Designing a nanobody against a cyclophilin-like domain

How does a binder meet a surface where aromatic rings lie among charged and polar side chains? Covering a nonpolar group is usually favorable, but covering a polar one takes away its water and calls for a replacement partner. The target here, a cyclophilin-like domain-containing protein, poses this problem across its strands and loops. Every structure and binding effect below is computed, not measured.

Target sequence: MSLALIINGTTLHVTLANNSSAEELKKKLSSGNVTINMKDYSNFEKVGDLGFSLPTNDEDIHTDFGDLILYEGHYFVIYYDKNHWNFTKIGKIQNISQNELKKLLGSGNVTVTLKLGSN

Starting nanobody: QVQLQESGGGLVQAGGSLRLSCTTSGFTFERFSGSWFRQAPGEEREFVGRIMSAFGDTRYADSVKGRFTISRDNAKNTFYLQMNSLKTEDTAVYYCAAGERVGRVDYWGQGTQVTVSS

Predicted structure:
């Protein structure tokens, strides 16, 4: 099962990580879509509160554009550039370039929707 | 230029309270995470707590939970560390810090001494 990430009417496909964090996210999305108001942290990432907590599987991770990260169990992070920290990987956006992702996310706050993808 | 300046350090009796301030300039305050660290003589610098300025959410080291509180004043580009029920083991140089990326520290203050006497 895949995840869909909707930004400004554009649907992006996400390959989910194989861990309990991603599995619990799928269970939450079975009950309805999740809309997240995200804020820009400089030119690296968008950060928003999921509104619920997930189990963490933190590892030493070097992120790149398209990586979806769980930070501190309840922050959802979309990377459009690099970071390095102890993070839980949720998944990765497929079939998009860094420039396309940055353009879609924009320079400020952005509202995104998570939903289950079709098989 | 990004600048951080601590103030409010000093000598305080055990059981007492002290409030530290970190005044920031040179960045958009909403886009930064603010944090406090401390370093006692001969020890590694240790995490005390952080505030995600955009969200107001806080997190603390276990050793200070329930005693220390971080807050912010967006109008003054300042965040604070309120220290209550101080113990002699809280004696350290306290540093404020800020980061543009979640988890990371990009900027450090100069430090302010806090001394807790018995």
């Amino acid at each position: 099962m895949s995840l869909a990430l909707i930004i400004n009417g554009t649907t992006l496909h996400v390959t989910l990580a194989n861990n309990s964090s991603a599995e619990e996210l799928k269970k939450k999305l079975s009950s309805g879509n999740v809309t997240i108001n995200m804020k820009d942290y400089s030119n690296f990432e968008k950060v928003g509160d999921l509104g619920f907590s997930l189990p963490t599987n933190d590892e030493d991770i070097h992120t790149d554009f398209g990586d979806l990260i769980l930070y501190e169990g309840h922050y959802f992070v979309i990377y459009y550039d690099k970071n390095h920290w102890n993070f839980t990987k949720i998944g990765k956006i497929q079939n998009i370039s860094q420039n396309e992702l940055k353009k879609l996310l924009g320079s400020g706050n952005v509202t995104v929707t998570l939903k289950l993808g079709s098989n | 230029q990004v600048q951080l300046q601590e103030s409010g350090g000093g000598l305080v009796q055990a059981g007492g309270s002290l409030r530290l301030s970190c005044t920031t300039s040179g960045f958009t305050f909403e886009r930064f995470s603010g944090s406090w660290f401390r370093q006692a003589p001969g020890e590694e610098r240790e995490f005390v707590g952080r505030i995600m300025s955009a969200f107001g959410d806080t997190r603390y080291a276990d050793s200070v939970k329930g005693r220390f509180t971080i807050s912010r004043d967006n109008a003054k580009n300042t965040f604070y560390l309120q220290m209550n029920s101080l113990k002699t083991e809280d004696t350290a140089v306290y540093y404020c810090a800020a980061g543009e990326r979640v988890g990371r520290v990009d900027y450090w203050g100069q430090g302010t001494q806090v001394t807790v006497s018995s």

Numbering is sequential along each chain, with no antibody scheme. Each candidate makes substitutions in the template, the best nanobody so far. Residues belong to the nanobody unless assigned to the target.

In CDR3, Val102 rests against target Tyr41, Tyr71 and Phe87, and its backbone hydrogen-bonds to target Glu45 and Asn83. Glu100 grazes target Tyr41, Ser42 and Phe44. What do E100D and V102N do?

Prediction: The predicted effect is strongly negative, and no reliable binding pose emerges. A polar amide probably suits the aromatic surroundings poorly, though E100D may contribute.

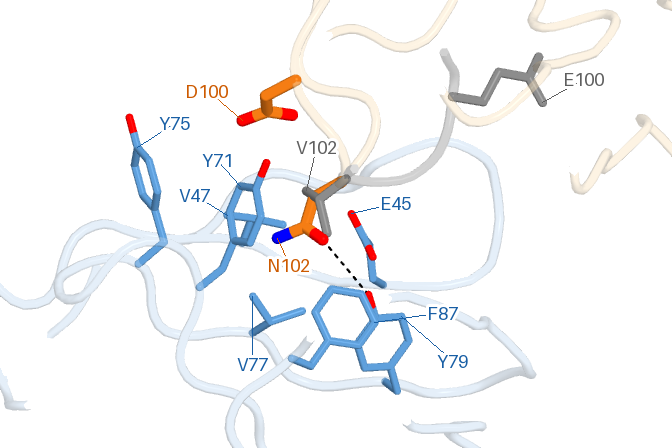
V102N and E100D near target Glu45, Tyr71 and Phe87, with old side chains gray, new ones orange and target residues blue. Dashes in these pictures mark polar contacts in a single prediction; some don't hold up in repeat predictions, and the text doesn't count them.

Arg59 in CDR2 lightly touches target Glu72, while Gly103 skims target Tyr71 and Trp85. How do R59Y and G103L fare?

Prediction: This candidate is a far poorer predicted binder and cannot be placed with confidence. Leucine may lack room, or the loss of a positive charge near target Glu72 may matter.

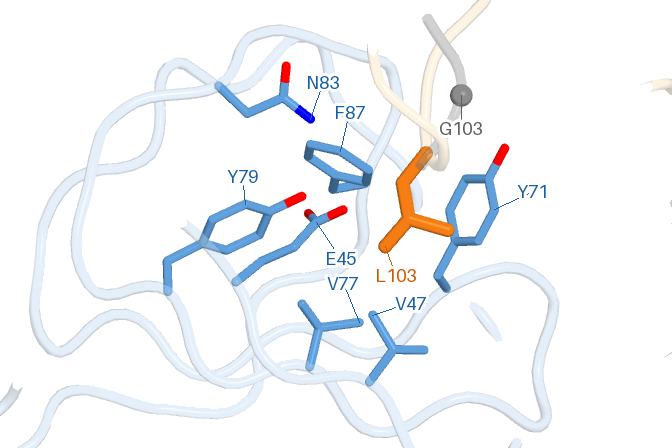
G103L with target Tyr71, Asn83 and Phe87.

Phe32 in CDR1 brushes target Tyr41, and Arg101 lies against target Phe44 and Asn83. What follows from F32Y with R101G?

Prediction: The pair is expected to hurt, and the pose is uncertain. One plausible cost is that glycine removes arginine's packing surface and loosens the loop.

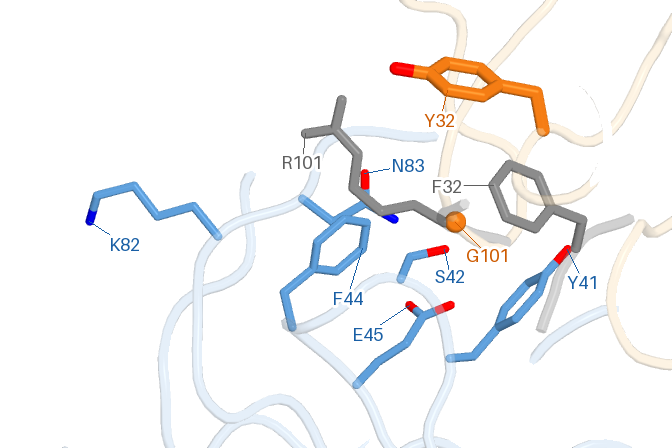
R101G and F32Y with target Tyr41, Phe44 and Asn83.

Ser33 only grazes target Tyr41. What if S33Y accompanies R101F, which replaces the arginine on target Phe44 and Asn83 with a ring?

Prediction: These substitutions are predicted to destabilize the complex greatly. No dependable pose reveals why, although either ring could be hard to accommodate.

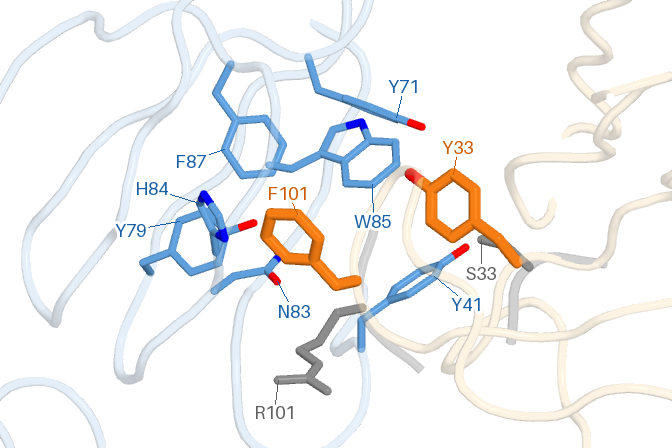
R101F and S33Y, laid onto the earlier design's pose, with target Tyr41, Asn83 and Trp85.

Arg31 forms a salt bridge with target Asp40, and Val102 sits among target Tyr41, Tyr71 and Phe87. What comes of R31E and V102L?

Prediction: This is a better predicted binder, and it becomes the template. Leu102 keeps valine's packing and backbone hydrogen bonds while also reaching target Val47 and Val77. Glu31 gives up the salt bridge and puts a like charge near target Asp40. Fuller hydrophobic packing probably outweighs that cost, though the two effects are not separated.

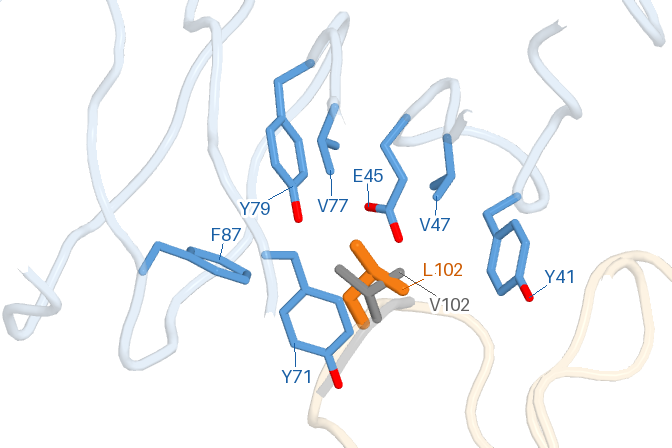
V102L among target Tyr41, Val47, Tyr71, Val77 and Phe87.

Met52 in CDR2 contacts target Tyr71 and Tyr75, while Phe32 skims target Tyr41 and Ser42. Does F32Y with M52L help or hurt?

Prediction: The pair is expected to help, and both substitutions enter the template. Tyr32 makes a backbone hydrogen bond to target Tyr41, while Leu52 retains packing only with target Tyr75. The new bond or leucine's lower flexibility might explain the gain.

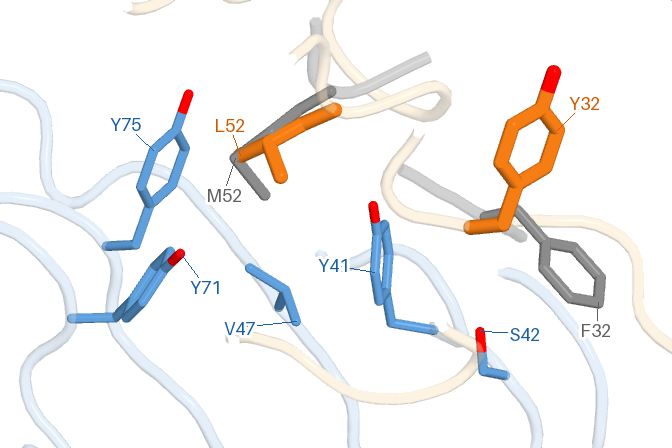
M52L and F32Y with target Tyr41, Tyr71 and Tyr75.

Arg101 still leans on target Phe44 and Asn83, whereas Arg104 hardly reaches target Asn83, His84 and Trp85. What happens with R101G and R104P?

Prediction: The predicted effect is negative. Pro104 settles against target Trp85 and Leu102 adds contact with target Glu45, but Gly101 only brushes the surface. Losing the packing of Arg101 seems to outweigh these gains.

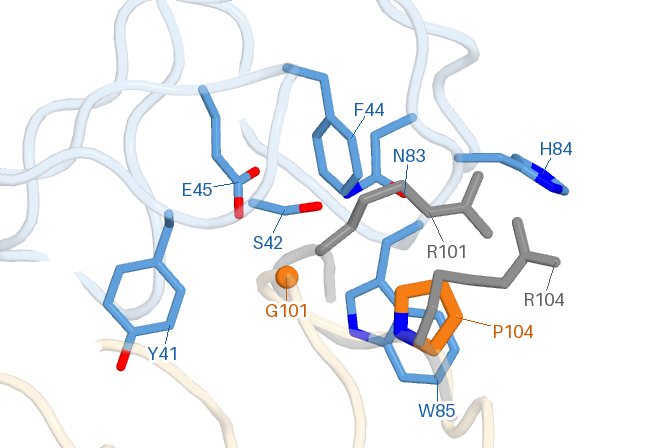
R101G and R104P with target Phe44, Asn83 and Trp85.

Leu102 nestles among target Tyr41, Val47, Tyr71, Val77 and Phe87, with Arg101 next door on target Phe44 and Asn83. How about R101Q and L102Y?

Prediction: A much poorer predicted binder results, with no trustworthy pose. Tyrosine may be too large or polar for the space leucine fills, and Arg101 is lost as well.

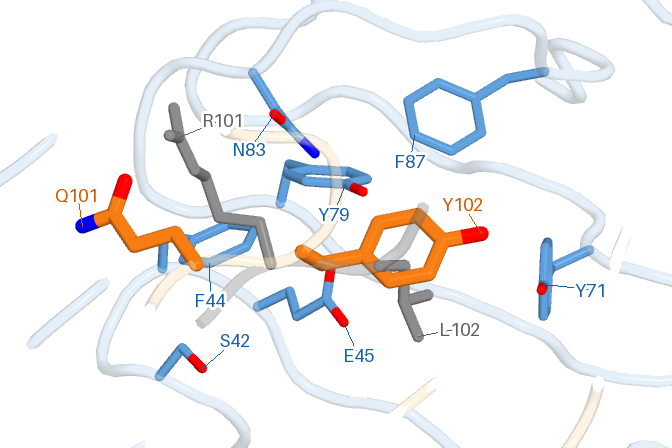
L102Y and R101Q with target Phe44, Tyr71 and Phe87.

Tyr32 bonds through its backbone to target Tyr41, and Leu52 rests on target Tyr75. What do Y32F and L52R bring?

Prediction: They are expected to hurt badly, leaving the binding geometry unresolved. Burying a charge against the target ring is a possible cause, though the reversion at 32 may add to it.

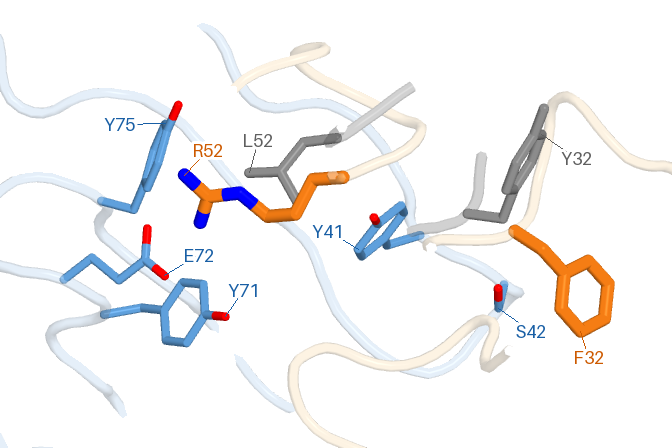
L52R and Y32F with target Tyr41, Glu72 and Tyr75.

Ser33 has marginal contact with target Tyr41, as Gly103 does with target Tyr71 and Trp85. What if both grow, through S33L and G103L?

Prediction: The predicted effect is severely negative, and no convincing complex forms. Both positions may be cramped, since light contact need not mean spare room.

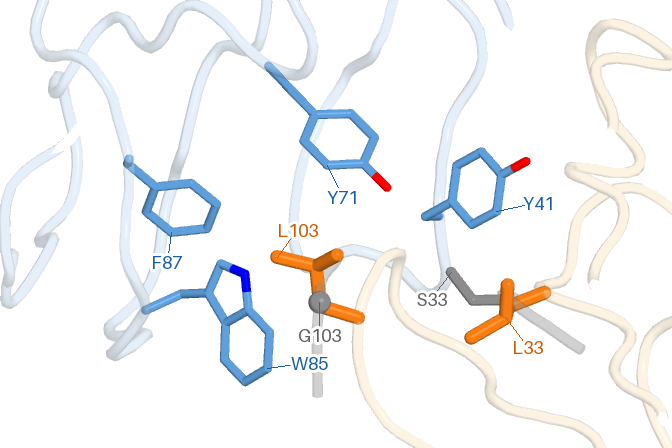
G103L and S33L with target Tyr41, Tyr71, Trp85 and Phe87.

In the template, Glu31 now lies against target Tyr41, and Ala54 against target Lys39 and Tyr41. Where do E31D and A54L lead?

Prediction: The pair is predicted to destabilize the complex considerably. Asp31 and Leu54 gain backbone hydrogen bonds to target Ser42 and Lys39, respectively, and Leu102 meets target Glu45. However, Glu100 loses the packing it has in the template on target Ser42 and Phe44. The contacts do not readily explain so large a decline.

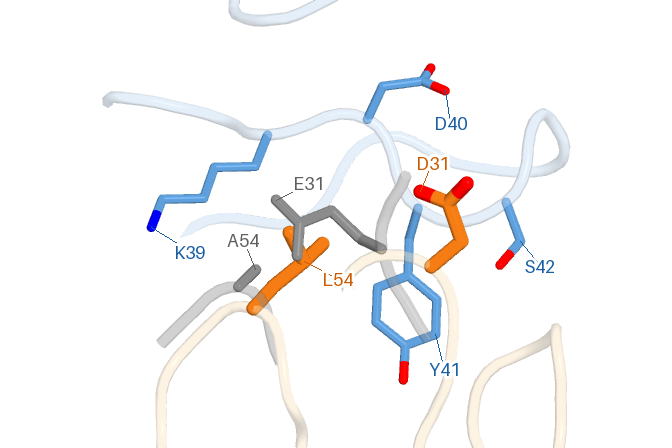
A54L and E31D with target Lys39, Asp40, Tyr41 and Ser42.

Gly103 remains just within reach of target Tyr71 and Trp85, and Tyr32 has its backbone bond to target Tyr41. What is the effect of Y32F with G103P?

Prediction: The candidate is a far poorer predicted binder. Pro103 presses on target Tyr71, Trp85 and Phe87, but Leu102 loses target Val77, and Glu100 loses target Ser42 and Phe44. The backbone bond at 32 also goes, and Glu31 nears the like charge of target Asp40. Proline may gain its contacts by distorting the loop.

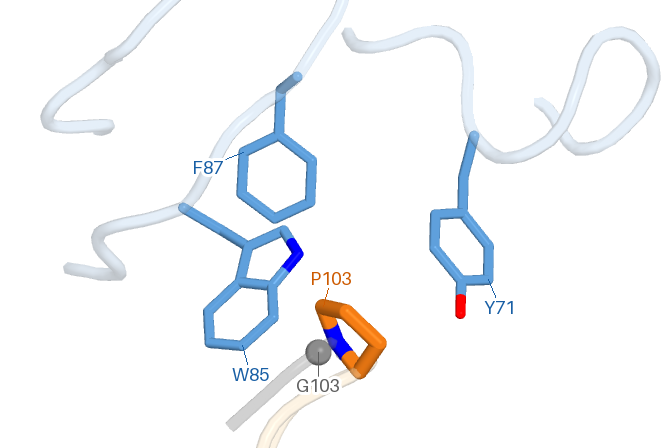
G103P with target Tyr71, Trp85 and Phe87.

Arg104 merely skirts target Asn83, His84 and Trp85. How does R104T fare alongside Y32F, at the residue bonded to target Tyr41?

Prediction: Together they are expected to hurt. Thr104 makes little contact, and Phe32 lacks the backbone bond. Glu31 takes over from Glu100 against target Ser42 and approaches target Asp40. This rearrangement of CDR1 may be the cost.

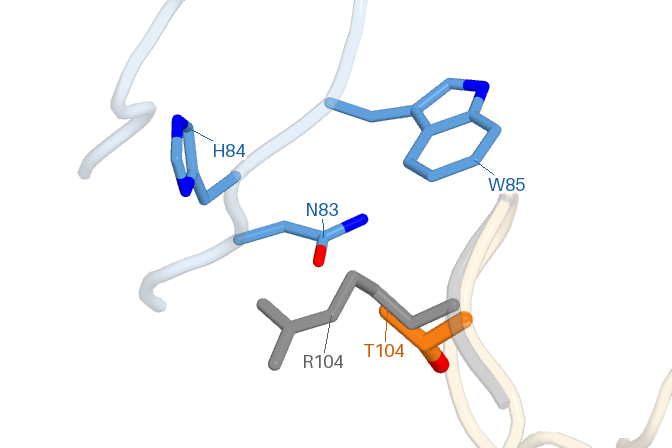
R104T with target Asn83, His84 and Trp85.

Ser53 brushes target Tyr41, and Arg101 covers target Phe44 and Asn83. What do S53T and R101G yield?

Prediction: The predicted effect is strongly negative. Thr53 stays peripheral, Gly101 makes a backbone hydrogen bond to target Ser42, and Leu102 picks up target Glu45. These apparently cannot replace the arginine's packing and the lost contact between Glu100 and target Ser42.

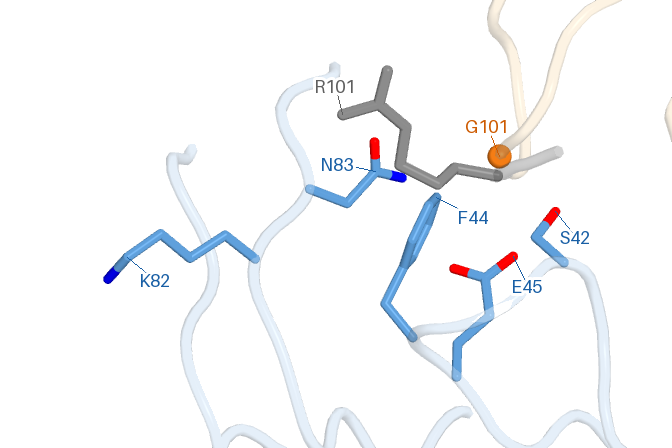
R101G with target Ser42, Phe44, Glu45 and Asn83.

Phe55 in CDR2 sits against target Lys39, Val47 and Tyr75. What if F55Y joins R101T, which shortens the side chain on target Phe44 and Asn83?

Prediction: The pair is predicted to destabilize the complex greatly. Tyr55 trades packing on target Val47 for a hydrogen bond to its backbone, and Ala54 loses target Lys39. Thr101 keeps arginine's partners and hydrogen-bonds to target Glu45 and Asn83. The new bonds may fail to repay the cost of stripping water from the hydroxyls.

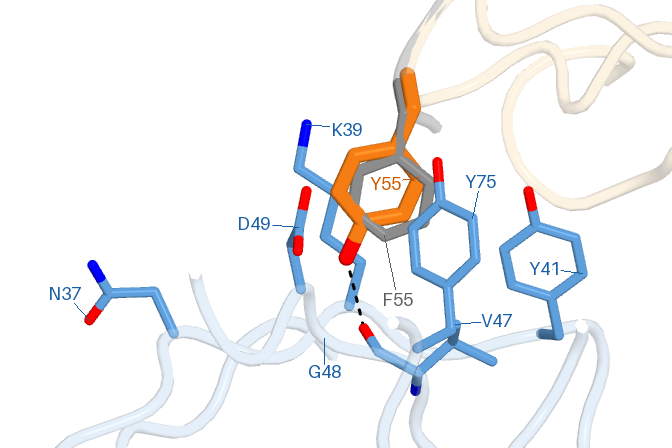
F55Y with target Lys39, Val47 and Tyr75.

Ser33 grazes target Tyr41, and Arg104 lies loosely by target Asn83, His84 and Trp85. What results from S33T and R104P?

Prediction: The predicted effect is positive, and this candidate becomes the template. Pro104 lies against target Trp85 and Thr33 still grazes target Tyr41, although Glu100 loses its packing on target Ser42 and Phe44. Proline often pairs well with aromatic rings and may help here, with Arg101 intact, but Thr33 could also contribute.

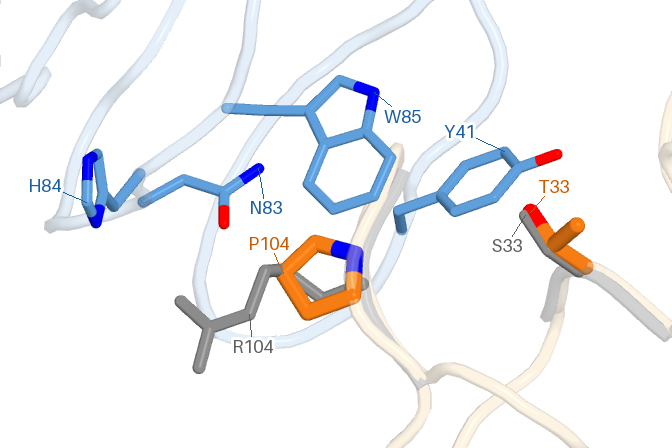
R104P and S33T with target Tyr41, His84 and Trp85.

Asp57 packs against and hydrogen-bonds to target Tyr75, close to the like charge of target Glu72. Tyr32 now only skims target Tyr41. How do Y32F and D57T fare?

Prediction: This is a poorer predicted binder. Thr57 keeps the hydrogen bond and removes the repulsion but loses the packing. Phe32, Ala54 and Glu100 gain backbone bonds to target Tyr41, Lys39 and Ser42, respectively. Apart from the lost packing, the contacts offer little explanation.

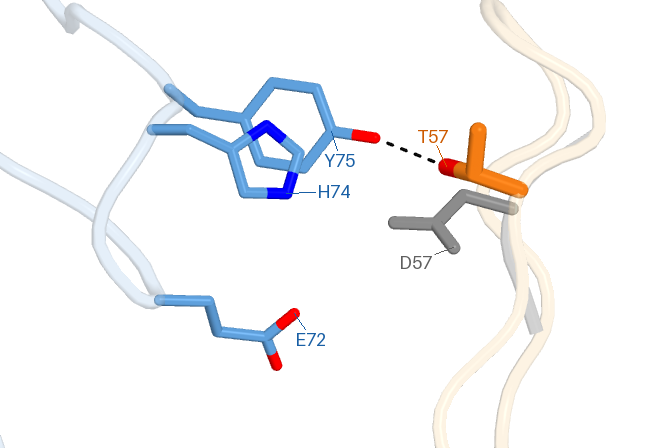
D57T with target Glu72, His74 and Tyr75.

Arg50 forms a salt bridge with target Glu72, and Leu52 contacts target Tyr75. What happens with R50G and L52K?

Prediction: They are expected to hurt severely, and no reliable pose is found. The likely reason is that glycine removes the salt bridge while lysine puts a charge at a nonpolar contact.

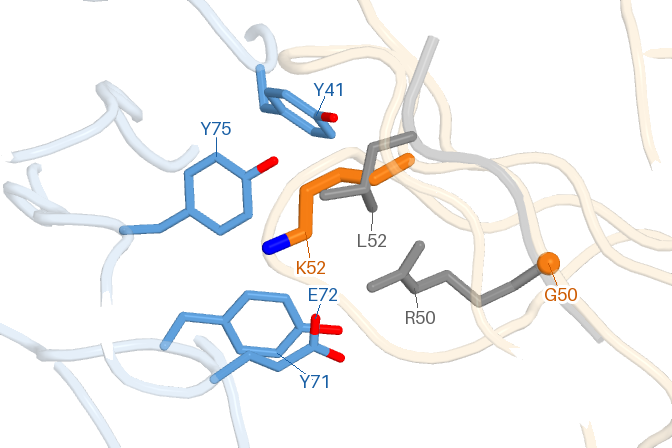
L52K and R50G, laid onto the earlier design's pose, with target Tyr71, Glu72 and Tyr75.

The best design carries R31E, F32Y, S33T, M52L, V102L and R104P. It is a far better predicted binder than the starting nanobody, with a confidently modelled interface.

Final sequence: QVQLQESGGGLVQAGGSLRLSCTTSGFTFEEYTGSWFRQAPGEEREFVGRILSAFGDTRYADSVKGRFTISRDNAKNTFYLQMNSLKTEDTAVYYCAAGERLGPVDYWGQGTQVTVSS

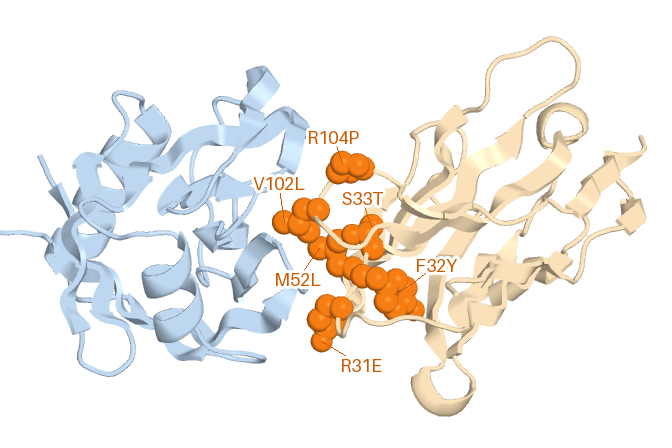
The whole final complex, with the target pale blue, the binder pale orange and side chains that differ from the start as orange spheres.

What does this target want? Because substitutions come in pairs, preferences at single positions are inferences. In CDR3, the predictions favor leucine at 102, reaching target Tyr41, Val47, Tyr71, Val77 and Phe87 while its backbone bonds to target Glu45 and Asn83. Around it they favor the long Arg101 on target Phe44 and Asn83, glycine at 103, and proline at 104 against target Trp85.

In CDR2, they favor positive Arg50 and Arg59 paired with target Glu72, nonpolar Leu52 and Phe55 alongside hydrogen-bonding Asp57 on target Tyr75, and a small Ala54 by target Lys39 and Tyr41. In CDR1, they lean toward tyrosine at 32 and a small residue at 33, while the salt bridge at 31 appears dispensable.

The predictions disfavor asparagine or tyrosine at 102, positive charge at 52, bulk at 33 or 103, and every tested replacement of Arg101. They also caution against gaining hydrogen bonds at the expense of existing packing.